# Tuning a minibinder against a phage gp6-like head-tail connector protein

The target is a phage gp6-like head-tail connector protein from an uncultured archaeon.

Target sequence: MATIFNTPQDVERAIAVIEWSRQYMEMNQAHISKIEYVQASLLLLRRAAGTTADLPEDRAQLVASTLKNCIKFHDLNSAEPIDPAWVSSLPALQGVRADWF

Starting minibinder, 94 residues: SAKLFKKIDILIFELMLESSEEDEDFINEVLKAIKKAKKAGDKKSSLISFLNKKLRLASRFVKKKAKEGTAKSKEQIKIALKVIKVSKEALKKL

The predicted pose of the binder on its target:
Amino acid sequence: MATIFNTPQDVERAIAVIEWSRQYMEMNQAHISKIEYVQASLLLLRRAAGTTADLPEDRAQLVASTLKNCIKFHDLNSAEPIDPAWVSSLPALQGVRADWF
Amino acid sequence: SAKLFKKIDILIFELMLESSEEDEDFINEVLKAIKKAKKAGDKKSSLISFLNKKLRLASRFVKKKAKEGTAKSKEQIKIALKVIKVSKEALKKL
């Protein structure tokens, strides 16, 4: 089991970030297989709502990778960037480079 | 024209989802170029320079991934070729 998030509120915030990207993909006619890929992480997190979403390592890697990519994509396409302090607080996002934000 | 740029952004995100940590430096280079172009606004010369940079980066990526021969790299090549196609189409409309 691997811990990605520090609090249940982090899980709620991650759901919102990933859902933003999923909706953007649907509005702009992204390939359905890629939307389904993003939806897989949402399913895992929604099932773990109210917890810190401790997951098997392979699923934790999927969620962390999806969240990292959605944060980058959100900051590319939104006037409201994801809070860098929050991103830096998440253990699983060590690969997100500081100069991105 | 704005439709094509959004399509390019979606294709780049799809490529990100198919990519691993070894591809992160290339992906970040592309994302920084997109971010810089969005800051530069709609000046025609900036858009042309940006699209040419995307074409060069995507072509380099295709060449790198063609050597790997995996199912994952073949999917990445498919998406990168679409980036090239849409970027060329966008250049024609400028």
């Amino acid at each position: 089991m691997a811990t990605i998030f520090n609090t249940p509120q982090d899980v709620e915030r991650a759901i919102a970030v990933i859902e933003w990207s999923r909706q953007y993909m649907e509005m702009n006619q992204a390939h359905i297989s890629k939307i389904e890929y993003v939806q897989a992480s949402l399913l895992l997190l929604r099932r773990a709502a109210g917890t810190t979403a401790d997951l098997p390592e392979d699923r934790a890697q999927l969620v962390a990778s999806t969240l990292k990519n959605c944060i980058k994509f959100h900051d590319l396409n939104s006037a409201e960037p994801i809070d860098p302090a929050w991103v830096s607080s998440l253990p699983a996002l060590q690969g997100v480079r500081a100069d991105w934000f | 024209s704005a439709k094509l740029f959004k399509k390019i952004d979606i294709l780049i995100f799809e490529l990100m989802l198919e990519s691993s940590e070894e591809d992160e430096d290339f992906i970040n280079e592309v994302l920084k170029a997109i971010k810089k172009a969005k800051k530069a606004g709609d000046k025609k010369s900036s858009l042309i320079s940006f699209l040419n940079k995307k074409l060069r980066l995507a072509s380099r990526f295709v060449k790198k991934k063609a050597k790997e021969g995996t199912a994952k790299s073949k999917e990445q090549i498919k998406i990168a070729l679409k980036v090239i196609k849409v970027s060329k189409e966008a250049l024609k409309k400028l």

The site is mostly helical. Binder helix 1 lies against target Tyr24, Met25, Tyr37, Val38 and Phe73, with Lys34 alongside, while helix 2 meets target Lys68, Lys72, Leu76 and the loop around Trp100. Nothing here is measured: structures and outcomes alike are computed predictions. Each step modifies the working design, meaning the best so far.

## Step 1: M16L/I79W

Variant M16L/I79W has much lower predicted affinity than the starting design. Binder Met16 rests against target Asn69 and Lys72, whereas Leu16 only grazes Asn69. Binder Trp79 reaches target Lys34, but that lysine loses its salt bridge to binder Glu75, and the pose shifts. Either substitution could be responsible, and neither is kept.

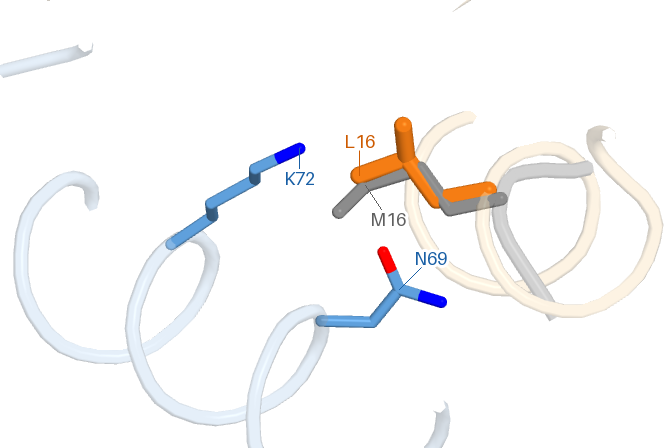
M16L, with the old side chain gray, the new one orange, and target Asn69 and Lys72 blue. These views use one predicted model apiece and draw its polar contacts as dashes; only those that persist from model to model count as bonds in the text.

## Step 2: K6R/D9S

Binding is modelled for K6R/D9S, and the pair helps. The original residues hardly reach the target. Now binder Arg6 lies against target Tyr24 and hydrogen-bonds to target Asn28, while binder Ser9 hydrogen-bonds to target Asn77. Both plausibly suit these neutral amides, though their contributions can't be separated. This becomes the working design.

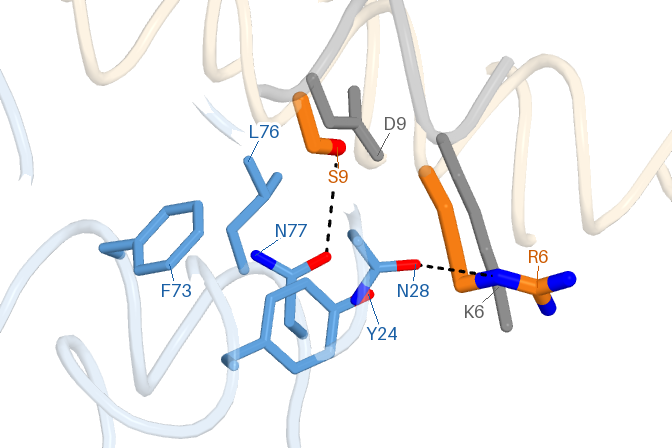
K6R/D9S beside target Tyr24, Asn28 and Asn77.

## Step 3: K32R/K54L

After K32R/K54L, the binder is predicted to hold on more tightly than the working design does. Binder Lys32 only brushes target Asp99; Arg32 hydrogen-bonds to the target's Trp100 backbone and leans on Phe101, as suits a flat, hydrogen-donating guanidinium group. Binder position 54 makes no steady contact either way, but could contribute indirectly. Both substitutions carry forward.

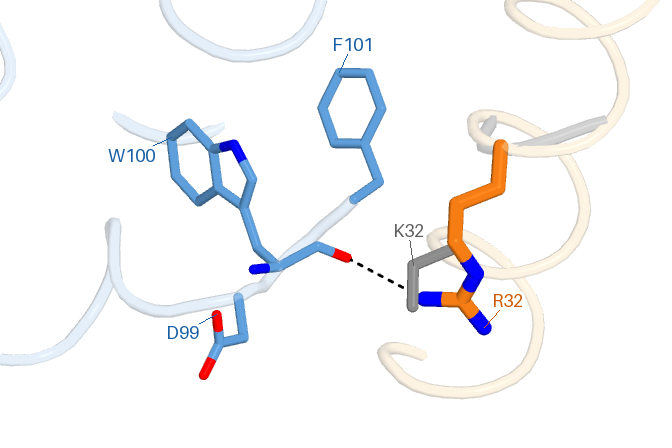
K32R beside target Asp99, Trp100 and Phe101.

## Step 4: F13I/E18R

The binder is altered by F13I/E18R, and its predicted grip loosens sharply. Binder Ile13 misses target Ser21, Val38 and Cys70, which the phenylalanine ring reaches. Binder Arg18 gives up the salt bridge to target Lys34. Poorer filling and charge reversal probably both cost something, and the pair is dropped.

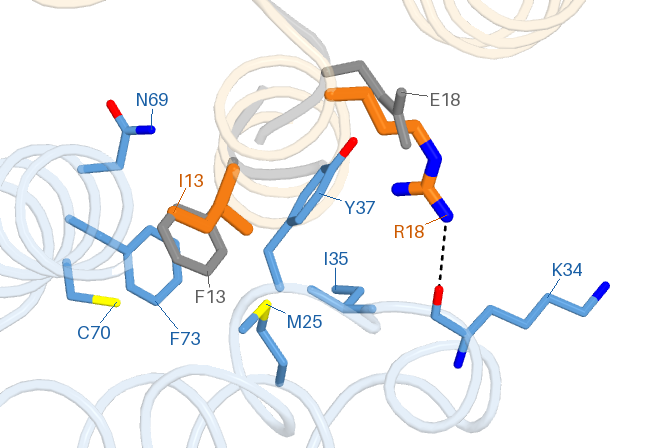
F13I/E18R near target Met25, Lys34, Asn69 and Phe73.

## Step 5: E14S/N28I

Introduced into the working design, E14S/N28I impairs predicted binding. Binder Ser14 loses glutamate's hydrogen bond to the target's His31 backbone. Binder Ile28 still touches target Trp100, but its nonpolar side chain cannot hydrogen-bond to target Lys72, which also loses its salt bridge to binder Glu24. Neither substitution stays.

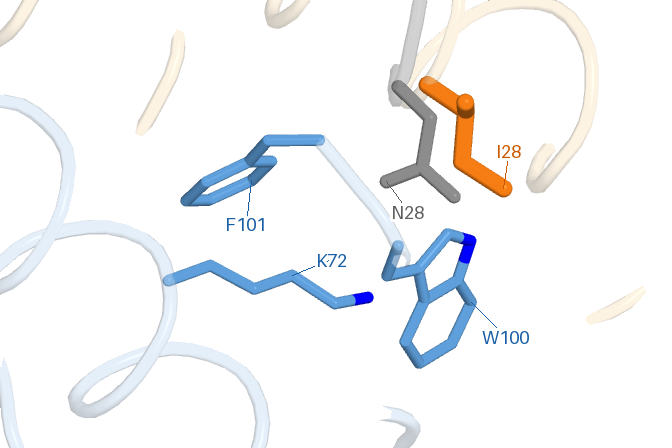
N28I beside target Lys72, Trp100 and Phe101.

## Step 6: R32Y/K35R

Variant R32Y/K35R has lower computed affinity than the working design. Binder Tyr32 finds no lasting partner, giving up arginine's hold on target Trp100 and Phe101. Binder Arg35 adds contact with target Leu76, apparently too little to compensate. The pair is discarded.

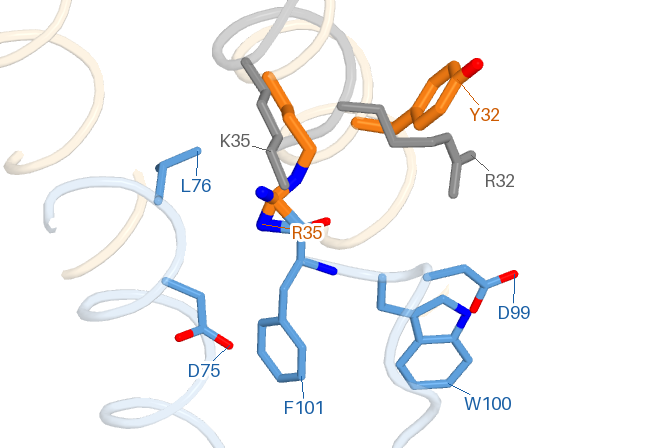
R32Y/K35R near target Leu76, Trp100 and Phe101.

## Step 7: I10W/F13M

Modelling I10W/F13M indicates that it hurts binding badly. Despite its size, binder Trp10 loses target Tyr24 and Met25, while binder Met13 keeps only target Met25 and Phe73. Shape seems to matter here beyond hydrophobicity. The working design stands.

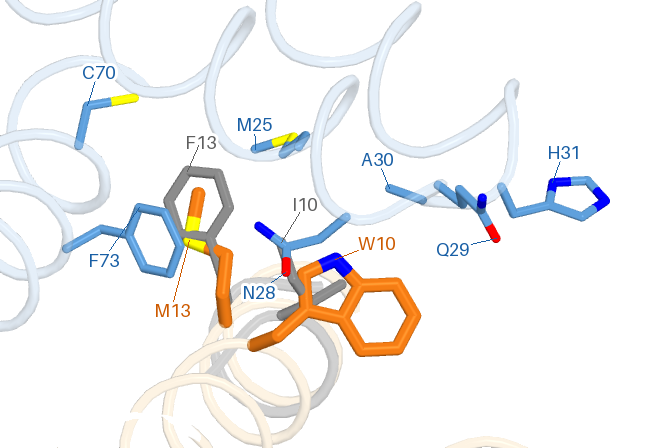
I10W/F13M near target Met25, Asn28, Ala30 and Phe73.

## Step 8: F13Y/E14A

After F13Y/E14A, the binder is expected to hold on far more loosely. Binder Tyr13 loses target Val38 and Asn69, perhaps because its hydroxyl is hard to accommodate. Binder Ala14 touches target Ile32 but cannot replace the hydrogen bond to the target's His31 backbone. Both are left behind.

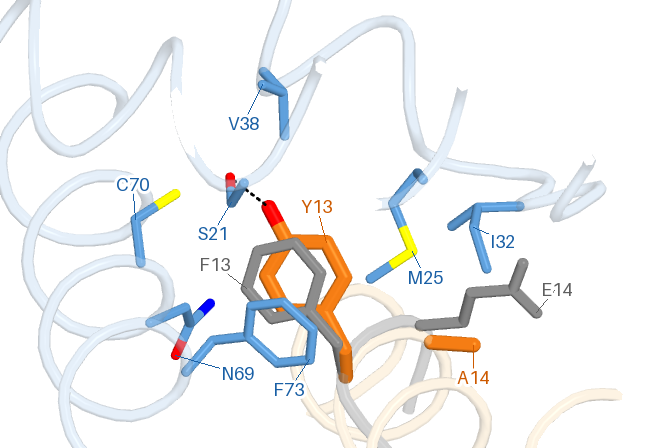
F13Y/E14A near target Met25, Ile32, Val38 and Phe73.

## Step 9: R6W/L31E

The binder takes R6W/L31E, which greatly loosens its modelled grip. Binder Trp6 loses target Tyr24. Binder Glu31 gains a salt bridge to target Lys72, but binder Glu24 loses its own, and binder positions 31 and 32 both leave target Phe101. The new charge apparently just replaces an existing pairing while sacrificing packing. Neither is adopted.

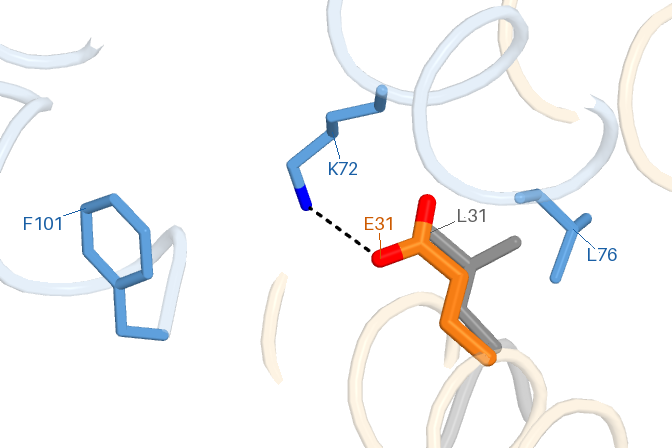
L31E beside target Lys72, Leu76 and Phe101.

## Step 10: R6Y/R32E

In this binder, R6Y/R32E is predicted to impair binding. Binder Tyr6 only skims target Tyr24 and Asn28. Binder Glu32 lets go of target Trp100 and Phe101, plausibly because a carboxylate cannot donate arginine's hydrogen bond. Both arginines stay.

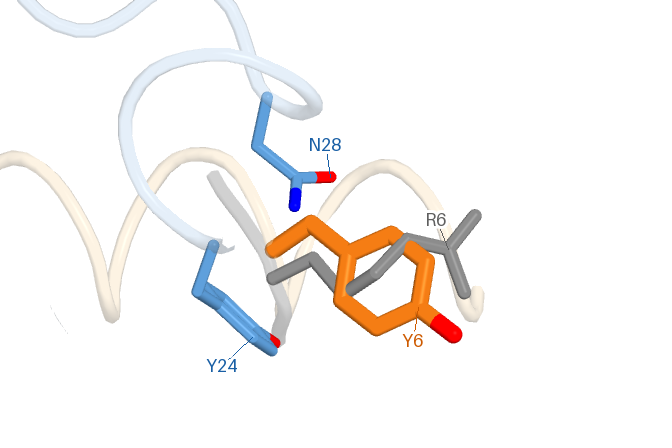
R6Y beside target Tyr24 and Asn28.

## Step 11: F13V/E14D

For F13V/E14D, predicted affinity falls far below the working design's. No reliable bound arrangement emerges, so there are no new contacts to interpret. Both side chains shrink, presumably weakening the packing around target Met25 and Phe73 and the reach to target His31. The pair is rejected.

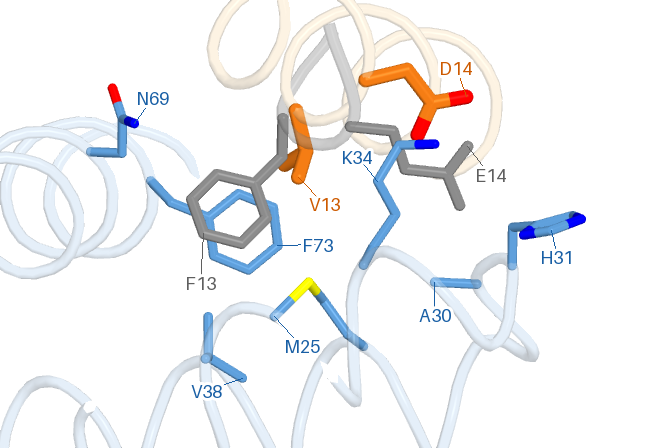
F13V/E14D with target Met25, His31, Lys34 and Phe73.

## Step 12: I10T/N28H

Binding is computed for I10T/N28H, which neither helps nor hurts appreciably. Binder Thr10, smaller and more polar than isoleucine, loses target Tyr24 and Met25. Binder His28 keeps the hydrogen bond to target Lys72 and adds one to the target's Trp100 backbone. The effects may cancel, and the working design is unchanged.

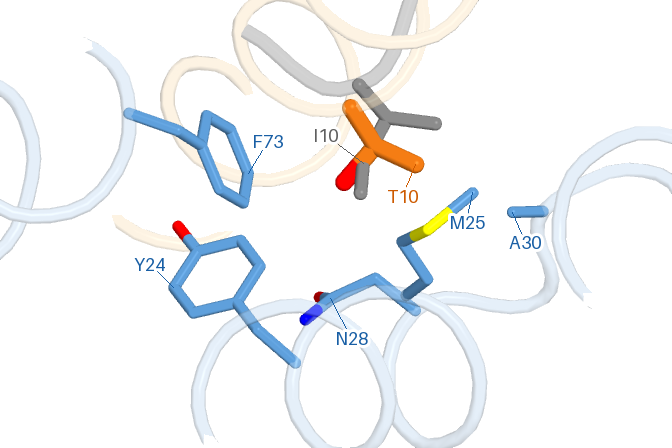
I10T near target Tyr24, Met25, Asn28 and Ala30.

## Step 13: E18Q/N28T

After E18Q/N28T, the modelled binder holds on about as tightly as before. Neutral binder Gln18 loses the salt bridge to target Lys34, and binder Thr28 loses the hydrogen bond to target Lys72. Both links look dispensable, perhaps because binder Glu75 and Glu24 still pair with those lysines. Neither substitution is kept.

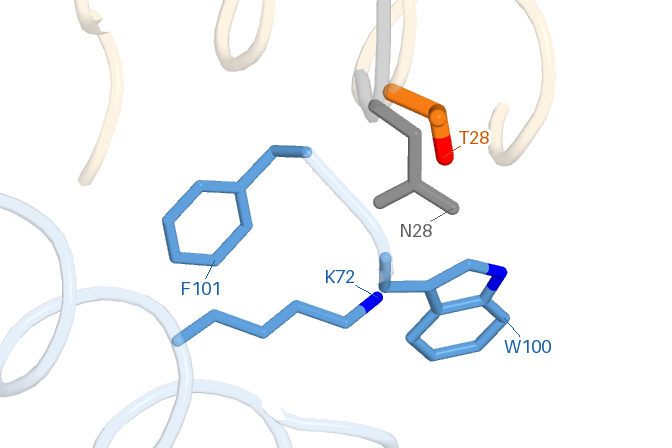
N28T beside target Lys72, Trp100 and Phe101.

## Step 14: N28R/R32K

The binder receives N28R/R32K, leaving its predicted grip roughly as it was. Binder Lys32 disengages from the target loop, while binder Arg28 forms a salt bridge and a backbone hydrogen bond with target Asp99, despite nearby target Arg97. One attachment to the loop may be standing in for another. The pair isn't carried forward.

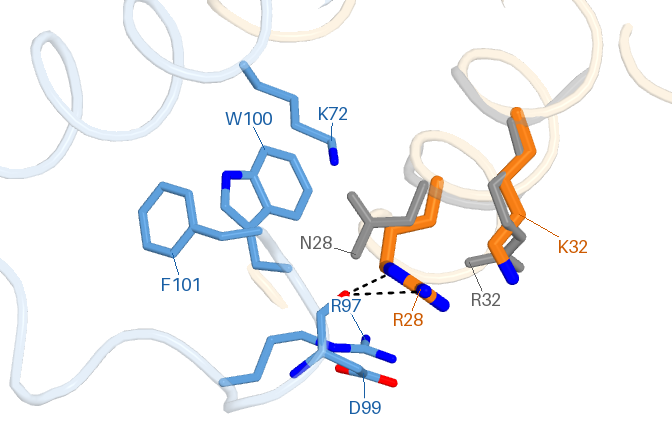
N28R/R32K near target Arg97, Asp99, Trp100 and Phe101.

## Step 15: E14Q/L17I

When introduced, E14Q/L17I impairs computed binding. Binder Gln14 preserves glutamate's contacts with target His31 and Lys34, but binder Ile17 loses target Val38. Branching closer to the backbone may fit less well, although the lost charge could also matter. Both are dropped.

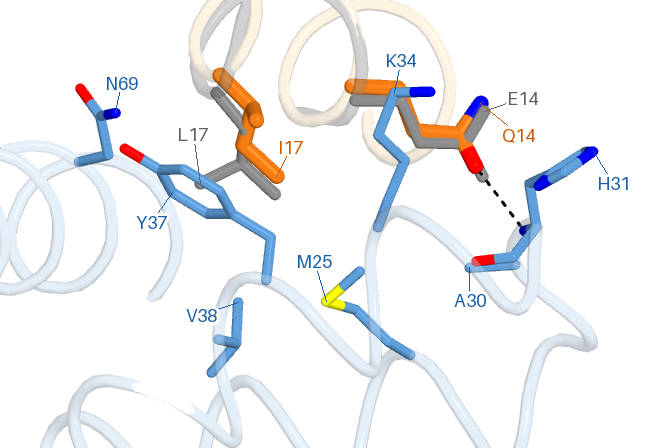
E14Q/L17I near target His31, Lys34, Tyr37 and Val38.

## Step 16: L17E/E75Q

Variant L17E/E75Q has lower predicted affinity than the working design. Binder Glu17 hydrogen-bonds to the target backbone at Glu36 and Tyr37 but abandons Val38, and binder Gln75 loses the salt bridge to target Lys34. The new polar contacts seemingly don't repay those losses, and the pair is set aside.

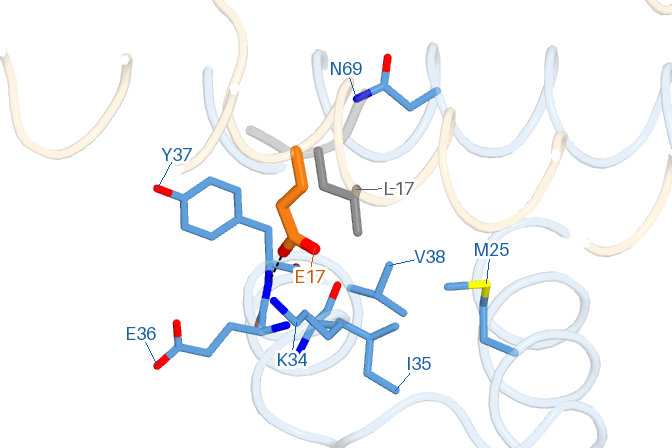
L17E near target Ile35, Glu36, Tyr37 and Val38.

## Step 17: R6V/I34H

Binding is modelled for R6V/I34H, which makes little difference. Binder Val6 still meets target Tyr24 and Asn28, and binder His34 still meets target Leu76. That retained packing may explain the tolerance, although binder Ile10 and Arg32 lose some contacts. Neither substitution is adopted.

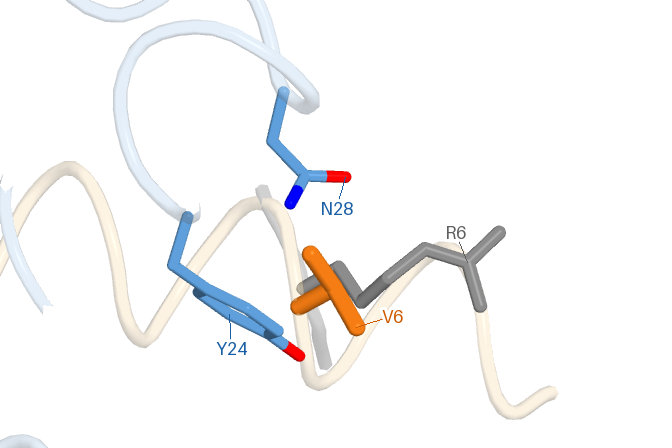
R6V beside target Tyr24 and Asn28.

## The final design: K6R/D9S/K32R/K54L

The best design comes from step 3 and is predicted to bind far better than the starting one.

Final sequence: SAKLFRKISILIFELMLESSEEDEDFINEVLRAIKKAKKAGDKKSSLISFLNKLLRLASRFVKKKAKEGTAKSKEQIKIALKVIKVSKEALKKL

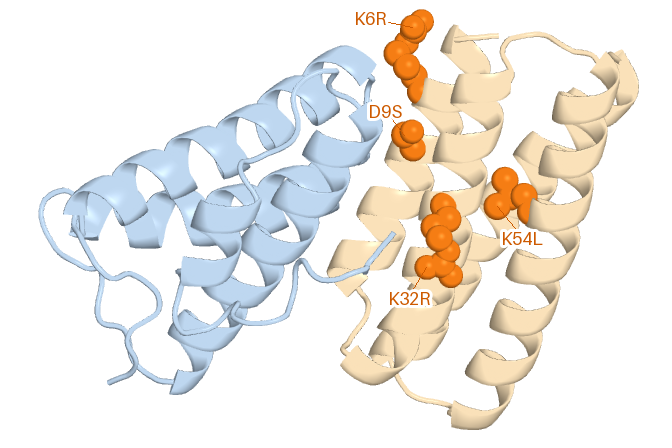
The final complex, with the target pale blue, the binder pale orange and side chains that differ from the start as orange spheres.

## What this target wants

Every step pairs substitutions, so single-position preferences are inferences. On binder helix 1, the predictions favor a closely fitted hydrophobic face of Ile10, Phe13 and Leu17 against target Met25, Val38 and Phe73. Every variant replacing Phe13 fares far worse, even with tyrosine. Binder position 14 seems to need a polar side chain long enough to reach the target's His31 backbone. Small, polar Ser9 suits target Asn77, and binder position 6 accommodates arginine or valine.

On binder helix 2, the predictions favor nonpolar Leu31 and hydrogen-donating Arg32 against the target's Trp100 and Phe101, with acidic Glu24 facing target Lys68 and Lys72. Binder Met16 and Glu75 are worth retaining, while positions 18, 28 and 34 look more forgiving.

The predictions discourage aromatics at binder positions 6, 10 and 32, and acids at 17, 31 and 32. A new salt bridge or hydrogen bond is not enough by itself, particularly when existing hydrophobic packing is lost to make it.